Designing a minibinder against Bacillus ParB

How can a small protein cover a surface where acidic, basic and nonpolar groups lie close together? This site on the Bacillus chromosome partitioning protein ParB poses that problem, since polar groups that lose their water need new partners.

Target sequence: MNSFFIDIFKVQPSQLFLNNDKIMRLQQTFSPPVFALHTPLPIKQLDDKIIFTDGHTRAYLYWQANIKEIPVYWDDDPLHYDLYKLCVDWCLTEQVFHIGHLQHRILPHSQYETQWIKRCRDAEKSLTNYTLF

Starting binder, 89 residues: QLLFDLSKFTNPEDFKFVRRNAMKALKALDNGDKSNYLIYLDKIRRRVNLRFVYDDDDDEDIDLPGVTKEDVKELVKEAKELYKKKFLQ

Structure prediction before any mutation:
């Protein structure tokens, strides 16, 4: 119900890439040491892992600022299990186990759209099971 | 300009979701619970932007900490009026 702090290294990403344009825009206003100025990040249980369901760019900025414990909340919204599982499996295959592993996966906007967004939309269209978690 | 654009909702449950979380945000604010206030607003933002789930932090145009109590009251009113217009004719 309330926000709490979690070890940033214990949260599994569900995105394989970051958008450089978003990083540059958020760096202008995101102030990691002052947690009260920022919305807590949503996390969710997926099988045996705790994952980010949103906020990978803000999480990366926390990591870049060397903030080990970050403010989070449990995402209780129903989400598409098979899609999130697929995205997490892609991360695991590429050895992306925490947000810091995305440091070499920052793309210009146009490549982020084709290599991540389009990939996810195409994969979603191919899924035949719509279990929610 | 538009803090939360509800015009694209087609499911009555979306309007009910927004109203419930907006009312919870108002209650959190009345109790001085800034953390839960932001959480309930974030749930509304994410519901409104559902098709952007893969594209996180795409809401840089929405300043959740800057959202006022008056903004949330107007959101409740808008959600009720659109629900009535679309489903209770």
């Amino acid at each position: 119900m309330n926000s709490f702090f979690i070890d940033i290294f214990k949260v599994q990403p569900s995105q394989l890439f970051l958008n450089n344009d978003k990083i540059m825009r958020l760096q202008q206003t995101f102030s990691p040491p002052v947690f009260a100025l920022h919305t807590p990040l949503p996390i969710k249980q997926l099988d045996d892992k705790i994952i980010f369901t949103d906020g990978h760019t803000r999480a990366y900025l926390y990591w870049q600022a060397n903030i080990k414990e970050i403010p989070v909340y449990w995402d209780d919204d129903p989400l598409h299990y098979d899609l999130y599982k697929l995205c997490v499996d892609w991360c695991l295959t590429e050895q992306v186990f925490h947000i810091g592993h995305l440091q070499h996966r920052i793309l210009p906007h146009s490549q982020y759209e084709t290599q991540w967004i389009k990939r996810c939309r195409d994969a979603e269209k191919s899924l035949t099971n719509y279990t929610l978690f | 300009q538009l803090l939360f654009d509800l015009s694209k909702f087609t499911n009555p449950e979306d309007f009910k979701f927004v109203r419930r979380n907006a009312m919870k945000a108002l209650k959190a604010l009345d109790n001085g619970d800034k953390s839960n206030y932001l959480i309930y607003l974030d749930k509304i933002r994410r519901r409104v932007n559902l098709r952007f789930v893969y594209d996180d932090d795409d809401d840089e145009d929405i300043d959740l900490p800057g959202v006022t109590k008056e903004d949330v009251k107007e959101l409740v009113k808008e959600a009720k009026e659109l629900y009535k217009k679309k489903f209770l004719q």

Nothing here is measured; all structures and effects on binding are a model's predictions. Each mutant is built on and compared with the reference, the best design so far, initially the starting binder.

1. Problem: Suppose K43L is present. Does the binder become poorer? Solution: Yes, it is predicted to be far poorer. Lys43, in the binder's second helix, forms salt bridges with target Asp76 and Asp77. Leucine cannot pair with these charges, which may explain why the mutant has no reliable placement on the target.

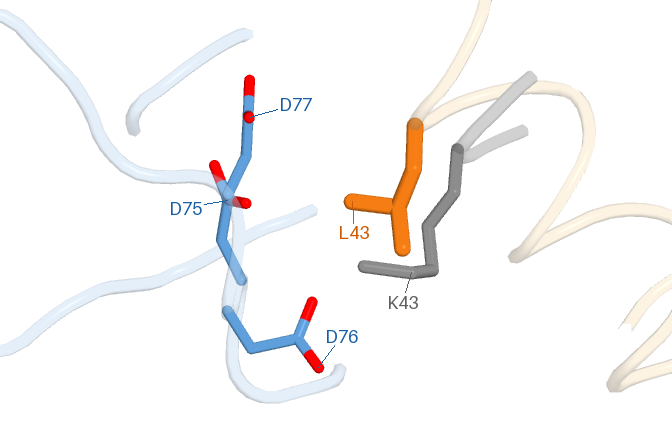
K43L near target Asp75, Asp76 and Asp77, with the old side chain gray, the new one orange and target residues blue. These views use one predicted model apiece and draw its polar contacts as dashes; some don't hold up in repeat predictions, and the text doesn't count them.

2. Problem: What is the binding outcome of D55E? Solution: Predicted binding is essentially unchanged, and the reference stays. In the binder's loop, Asp55 pairs with target Lys22 and hydrogen-bonds to Tyr112, but lies near the target's like-charged Glu113. The longer glutamate pairs with target Arg121 instead and still touches Ile117, apparently an even trade.

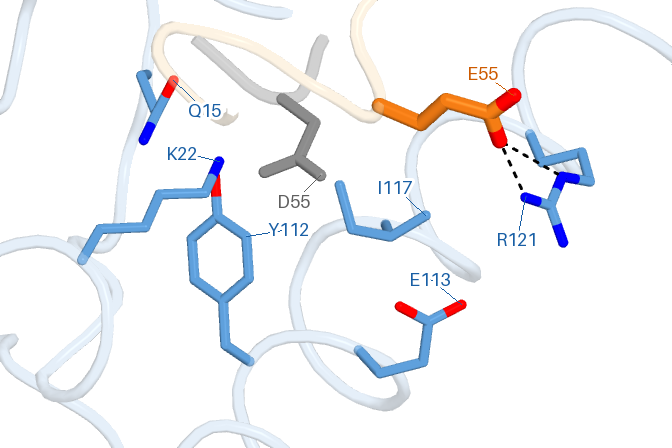
D55E with target Lys22, Tyr112, Glu113, Ile117 and Arg121.

3. Problem: I need a binder at least as good as the reference. Does R46M clear that bar? Solution: No, it is predicted to fall far short. From the second helix, binder Arg46 forms salt bridges with target Asp54, Asp75 and Asp77 and hydrogen-bonds to Thr53. No dependable complex emerges with methionine, probably because it offers length without charge.

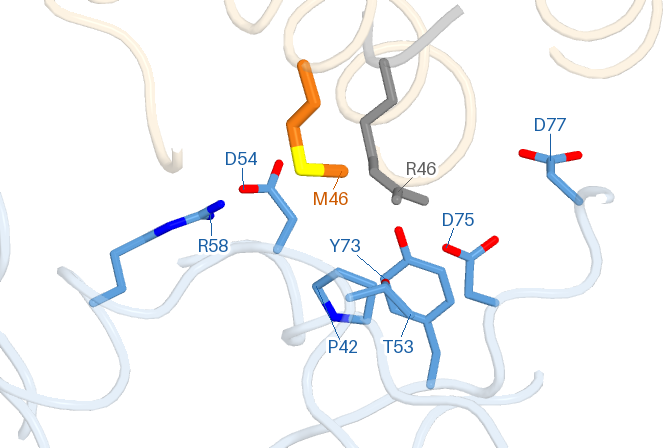
R46M with target Thr53, Asp54, Asp75 and Asp77.

4. Problem: What would you expect S35L with D56W to do to binding? Solution: Probably weaken it greatly, according to the model. In the binder's helix, Leu35 replaces a hydrogen bond to target Ser3 with packing against Ser3 and Pro40. In its loop, Trp56 gives up aspartate's hydrogen bonds to target Gly55 and His56 and rests against Leu83 and Tyr84. Nonpolar contact seems not to repay the lost bonds, though neither substitution is isolated.

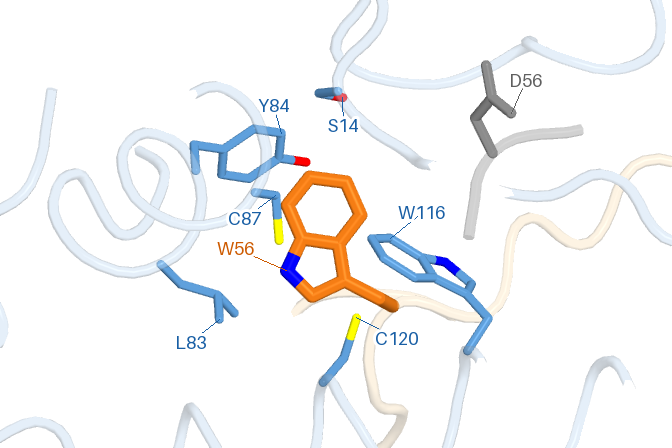
D56W near target Leu83, Tyr84 and Trp116, with the old binder laid onto the new pose.

5. Problem: R46V: keep or toss? Solution: Toss; predicted binding worsens sharply. Short, nonpolar valine cannot reproduce binder Arg46's salt bridges to the target's aspartates, and the mutant cannot be placed with confidence. Together with methionine, this suggests a need for positive charge here.

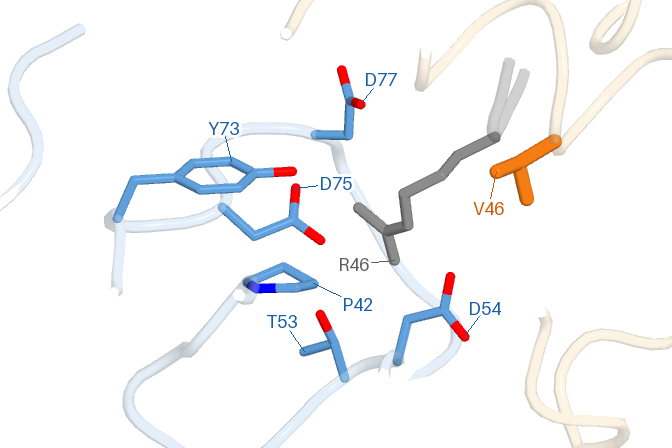
R46V with target Pro42, Asp54, Asp75 and Asp77.

6. Problem: Should I prioritize D57T when choosing binders to make? Solution: Yes; predicted binding rises, and this mutant becomes the reference. Binder Asp57, in the loop, bonds to target Thr57 and Arg58 but sits near the target's negative Asp54. Threonine gives up those bonds and hydrogen-bonds to Asp54 through its side chain. Turning repulsion into attraction plausibly outweighs the loss.

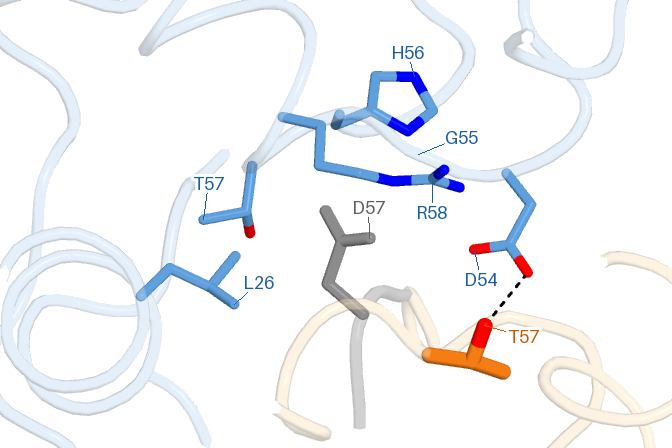
D57T with target Asp54, Thr57 and Arg58.

7. Problem: Suppose K43E and L64R are present. Is the binder poorer? Solution: Yes, far poorer in the prediction. Binder Lys43 pairs with target Asp76 and Asp77, while the binder's loop residue Leu64 touches target Thr39. The mutant finds no convincing pose. Glutamate facing aspartates is a likely cause, although L64R may contribute.

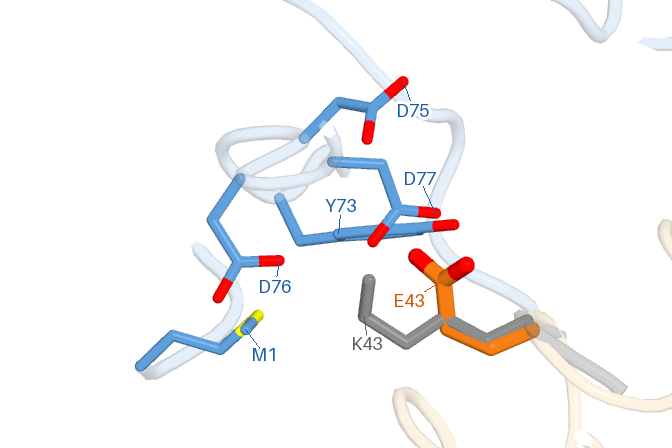
K43E laid onto the earlier design's pose, near target Asp75, Asp76 and Asp77.

8. Problem: How would you characterise the outcome of I39F with D42L? Solution: Predicted binding is impaired. In the binder's second helix, Phe39 loses isoleucine's contacts with target Asn2 and Ser3 and gains Pro40. Binder Leu42 still touches target Thr39 but loses aspartate's packing and hydrogen bond with Tyr73. The pose also shifts, and the substitutions' effects cannot be separated.

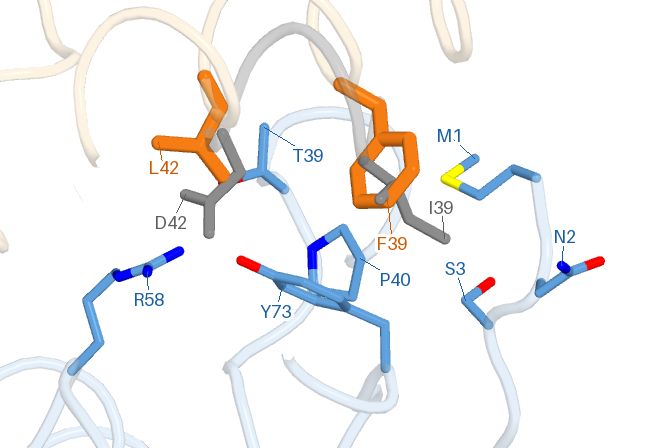
I39F and D42L with target Asn2, Ser3, Thr39, Pro40 and Tyr73.

9. Problem: Does D42T at least match the reference? Solution: No, its computed binding falls far short. Binder Asp42 lies against target Thr39 and Tyr73 and hydrogen-bonds to the latter, whereas threonine only grazes Thr39. Aspartate's shape or charge seems to suit this helix position better than a side chain branching close to the backbone.

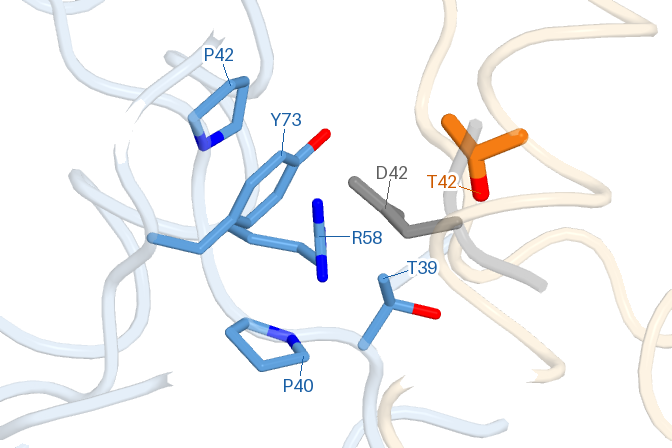
D42T with target Thr39, Pro40 and Tyr73.

10. Problem: What, if anything, should T57E do to binding strength? Solution: It is expected to weaken it. Binder Glu57 keeps the backbone hydrogen bond to target Asp54 but loses threonine's side-chain bond and packing. Both acidic residues fare worse than threonine here, suggesting that a neutral hydrogen-bond donor fits better.

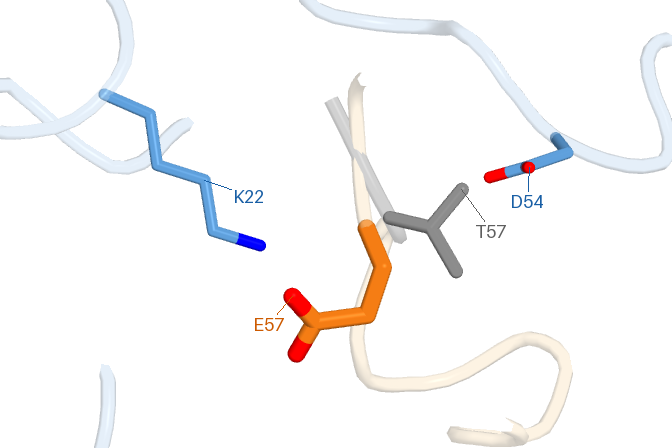
T57E with target Lys22 and Asp54.

11. Problem: D42E with D59M: keep or toss? Solution: Toss; modelled binding is much worse. Binder Glu42 gains a salt bridge to target Arg58, but loses Tyr73 and approaches the target's negative Asp54. In the binder's loop, Met59 loses aspartate's contact with target Lys22 and its backbone bond to Arg25, which it only brushes. Either substitution could be responsible.

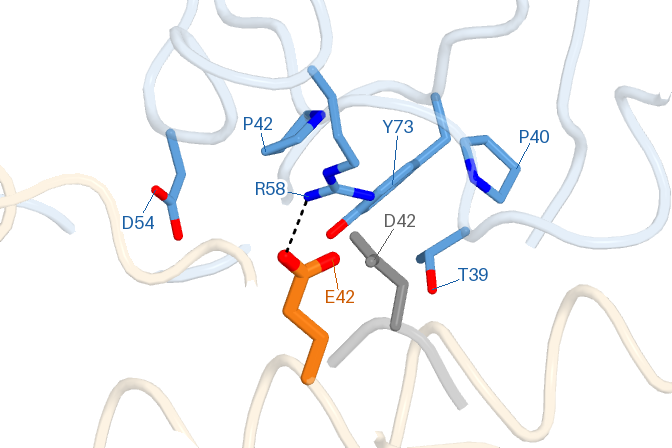
D42E with target Thr39, Asp54, Arg58 and Tyr73.

12. Problem: Does Y54N with D58S deserve priority? Solution: No; predicted binding falls. The ring of binder Tyr54 nestles against target Leu83, Ile117, Cys120 and Arg121, whereas the smaller asparagine contacts target Ser14 and Tyr84. Further along the loop, binder Asp58 accepts backbone hydrogen bonds from target Thr57 and Arg58 and pairs with Arg58's charge; serine offers only hydrogen bonding to that arginine. Both losses may matter.

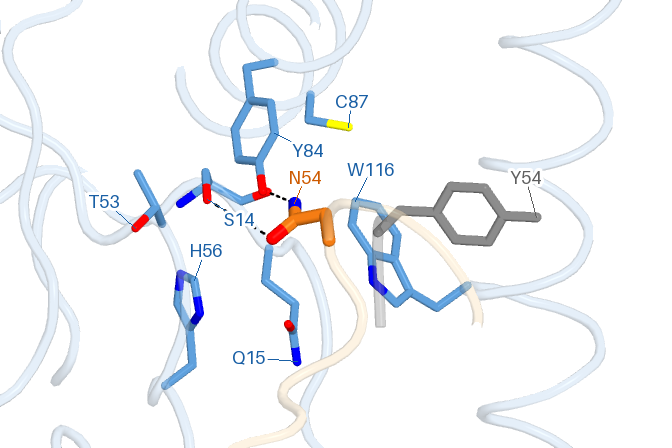
Y54N with target Ser14, Tyr84 and Trp116.

13. Problem: Would D42E with D56S make a poorer binder? Solution: Yes, the model predicts a poorer one. Binder Glu42 again sits near target Asp54 and Arg58, this time keeping the hydrogen bond to Tyr73. Binder Ser56 retains a backbone bond to target Lys22 but loses aspartate's bonds to the target backbone from Gly55 to Thr57. That loss may hurt, but it is not tested alone.

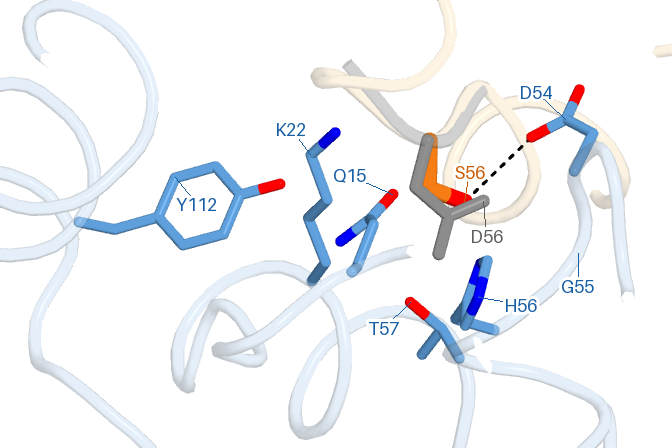
D56S with target Gln15, Lys22, Gly55, His56 and Thr57.

14. Problem: What binding outcome follows from K43A? Solution: Predicted binding is severely impaired. Binder Ala43 loses lysine's salt bridges to target Asp76 and Asp77 and scarcely reaches Tyr73. Since small alanine and bulky leucine both fare badly, the missing charge is the likeliest explanation.

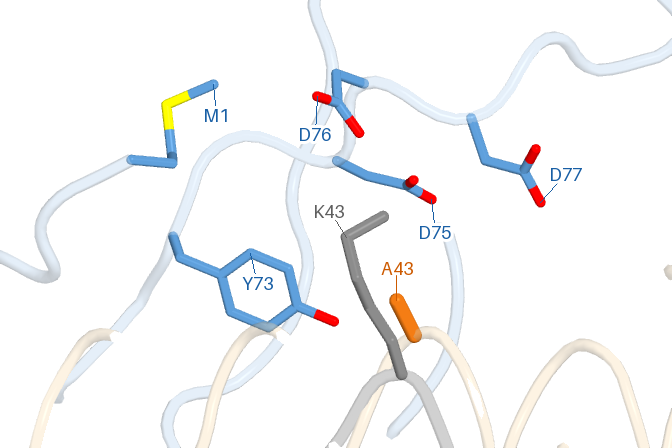
K43A with target Tyr73, Asp76 and Asp77.

15. Problem: Does R45D clear the bar set by the reference? Solution: No, it is predicted to miss by a wide margin. Arg45, in the binder's second helix, lies near the target's like-charged Arg58, so reversal might look helpful. Yet aspartate yields no trustworthy pose. The reference's contacts do not explain this, though repulsion from target Asp54 is possible.

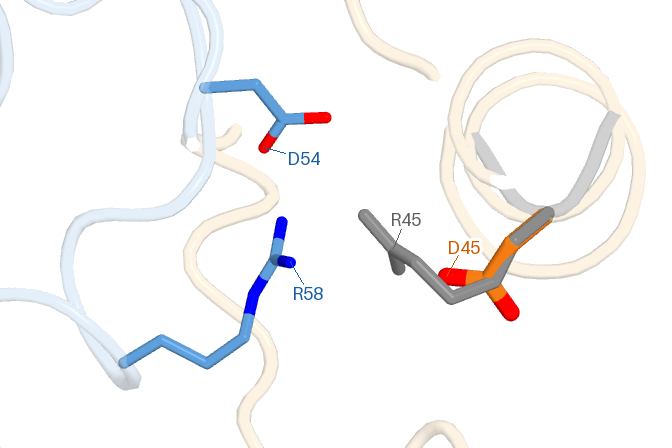
R45D laid onto the earlier design's pose, near target Asp54 and Arg58.

16. Problem: What would you expect T10K to do to binding? Solution: Probably strengthen it, by the prediction, and this mutant becomes the reference. Neither threonine nor lysine at this binder loop position touches the target consistently, and some hydrogen bonds elsewhere disappear. The contacts leave the gain unexplained.

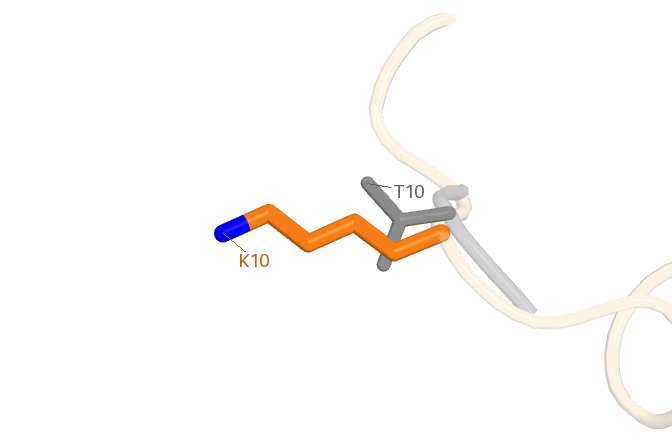
T10K, with no target residue close enough to draw.

17. Problem: S35T with R51N: keep or toss? Solution: Keep both; predicted binding improves. In the binder's helix, Thr35 trades hydrogen bonds to target Ser3 for packing against Pro40. In its loop, Asn51 loses arginine's salt bridge to target Glu113 and only skims Arg121. Meanwhile, binder Lys43 gains a salt bridge to target Asp75, which may help, though neither substitution can take sole credit.

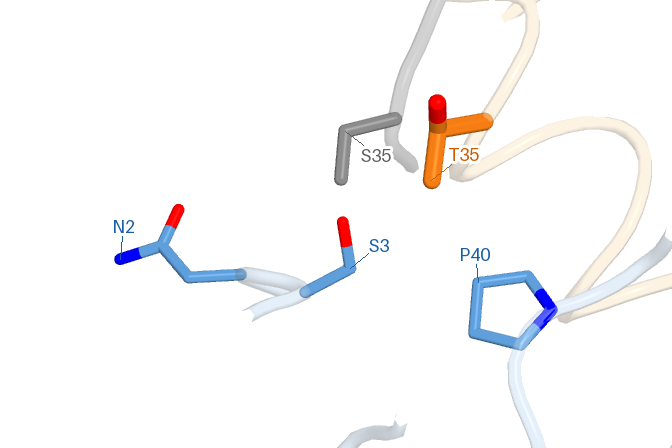
S35T with target Asn2, Ser3 and Pro40.

The best design carries D57T, T10K, S35T and R51N. It is predicted to bind far better than the start, with a confidently modelled interface.

Final sequence: QLLFDLSKFKNPEDFKFVRRNAMKALKALDNGDKTNYLIYLDKIRRRVNLNFVYDDTDDEDIDLPGVTKEDVKELVKEAKELYKKKFLQ

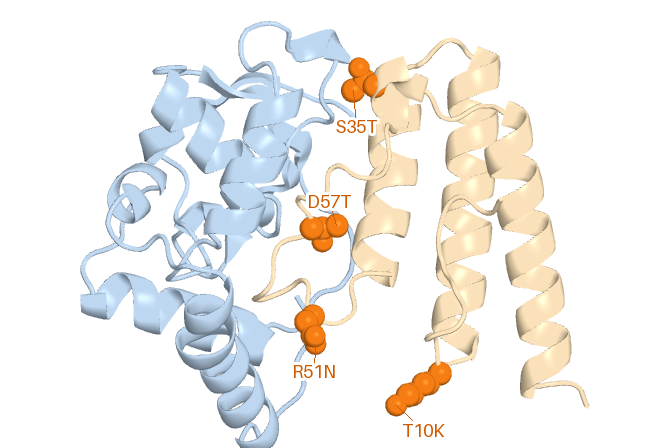
The final complex, with the target pale blue, the binder pale orange and side chains that differ from the start as orange spheres.

The predictions favor, most clearly, positive side chains at binder positions 43 and 46, facing the target's acidic stretch from Asp75 to Asp77. On the same helix they favor keeping Asp42 and Arg45, for less certain reasons: the best design lacks the bond between binder Asp42 and target Tyr73.

In the binder's loop, they favor neutral, hydrogen-bonding Thr57 beside target Asp54, and accept either acidic residue at position 55. Paired substitutions suggest, less firmly, keeping binder Tyr54 for nonpolar packing and binder Asp56 and Asp58 for bonding to the target backbone. They argue against removing or reversing these positive charges on the helix, putting an acid at binder position 57, or exchanging well-paired polar side chains for nonpolar bulk.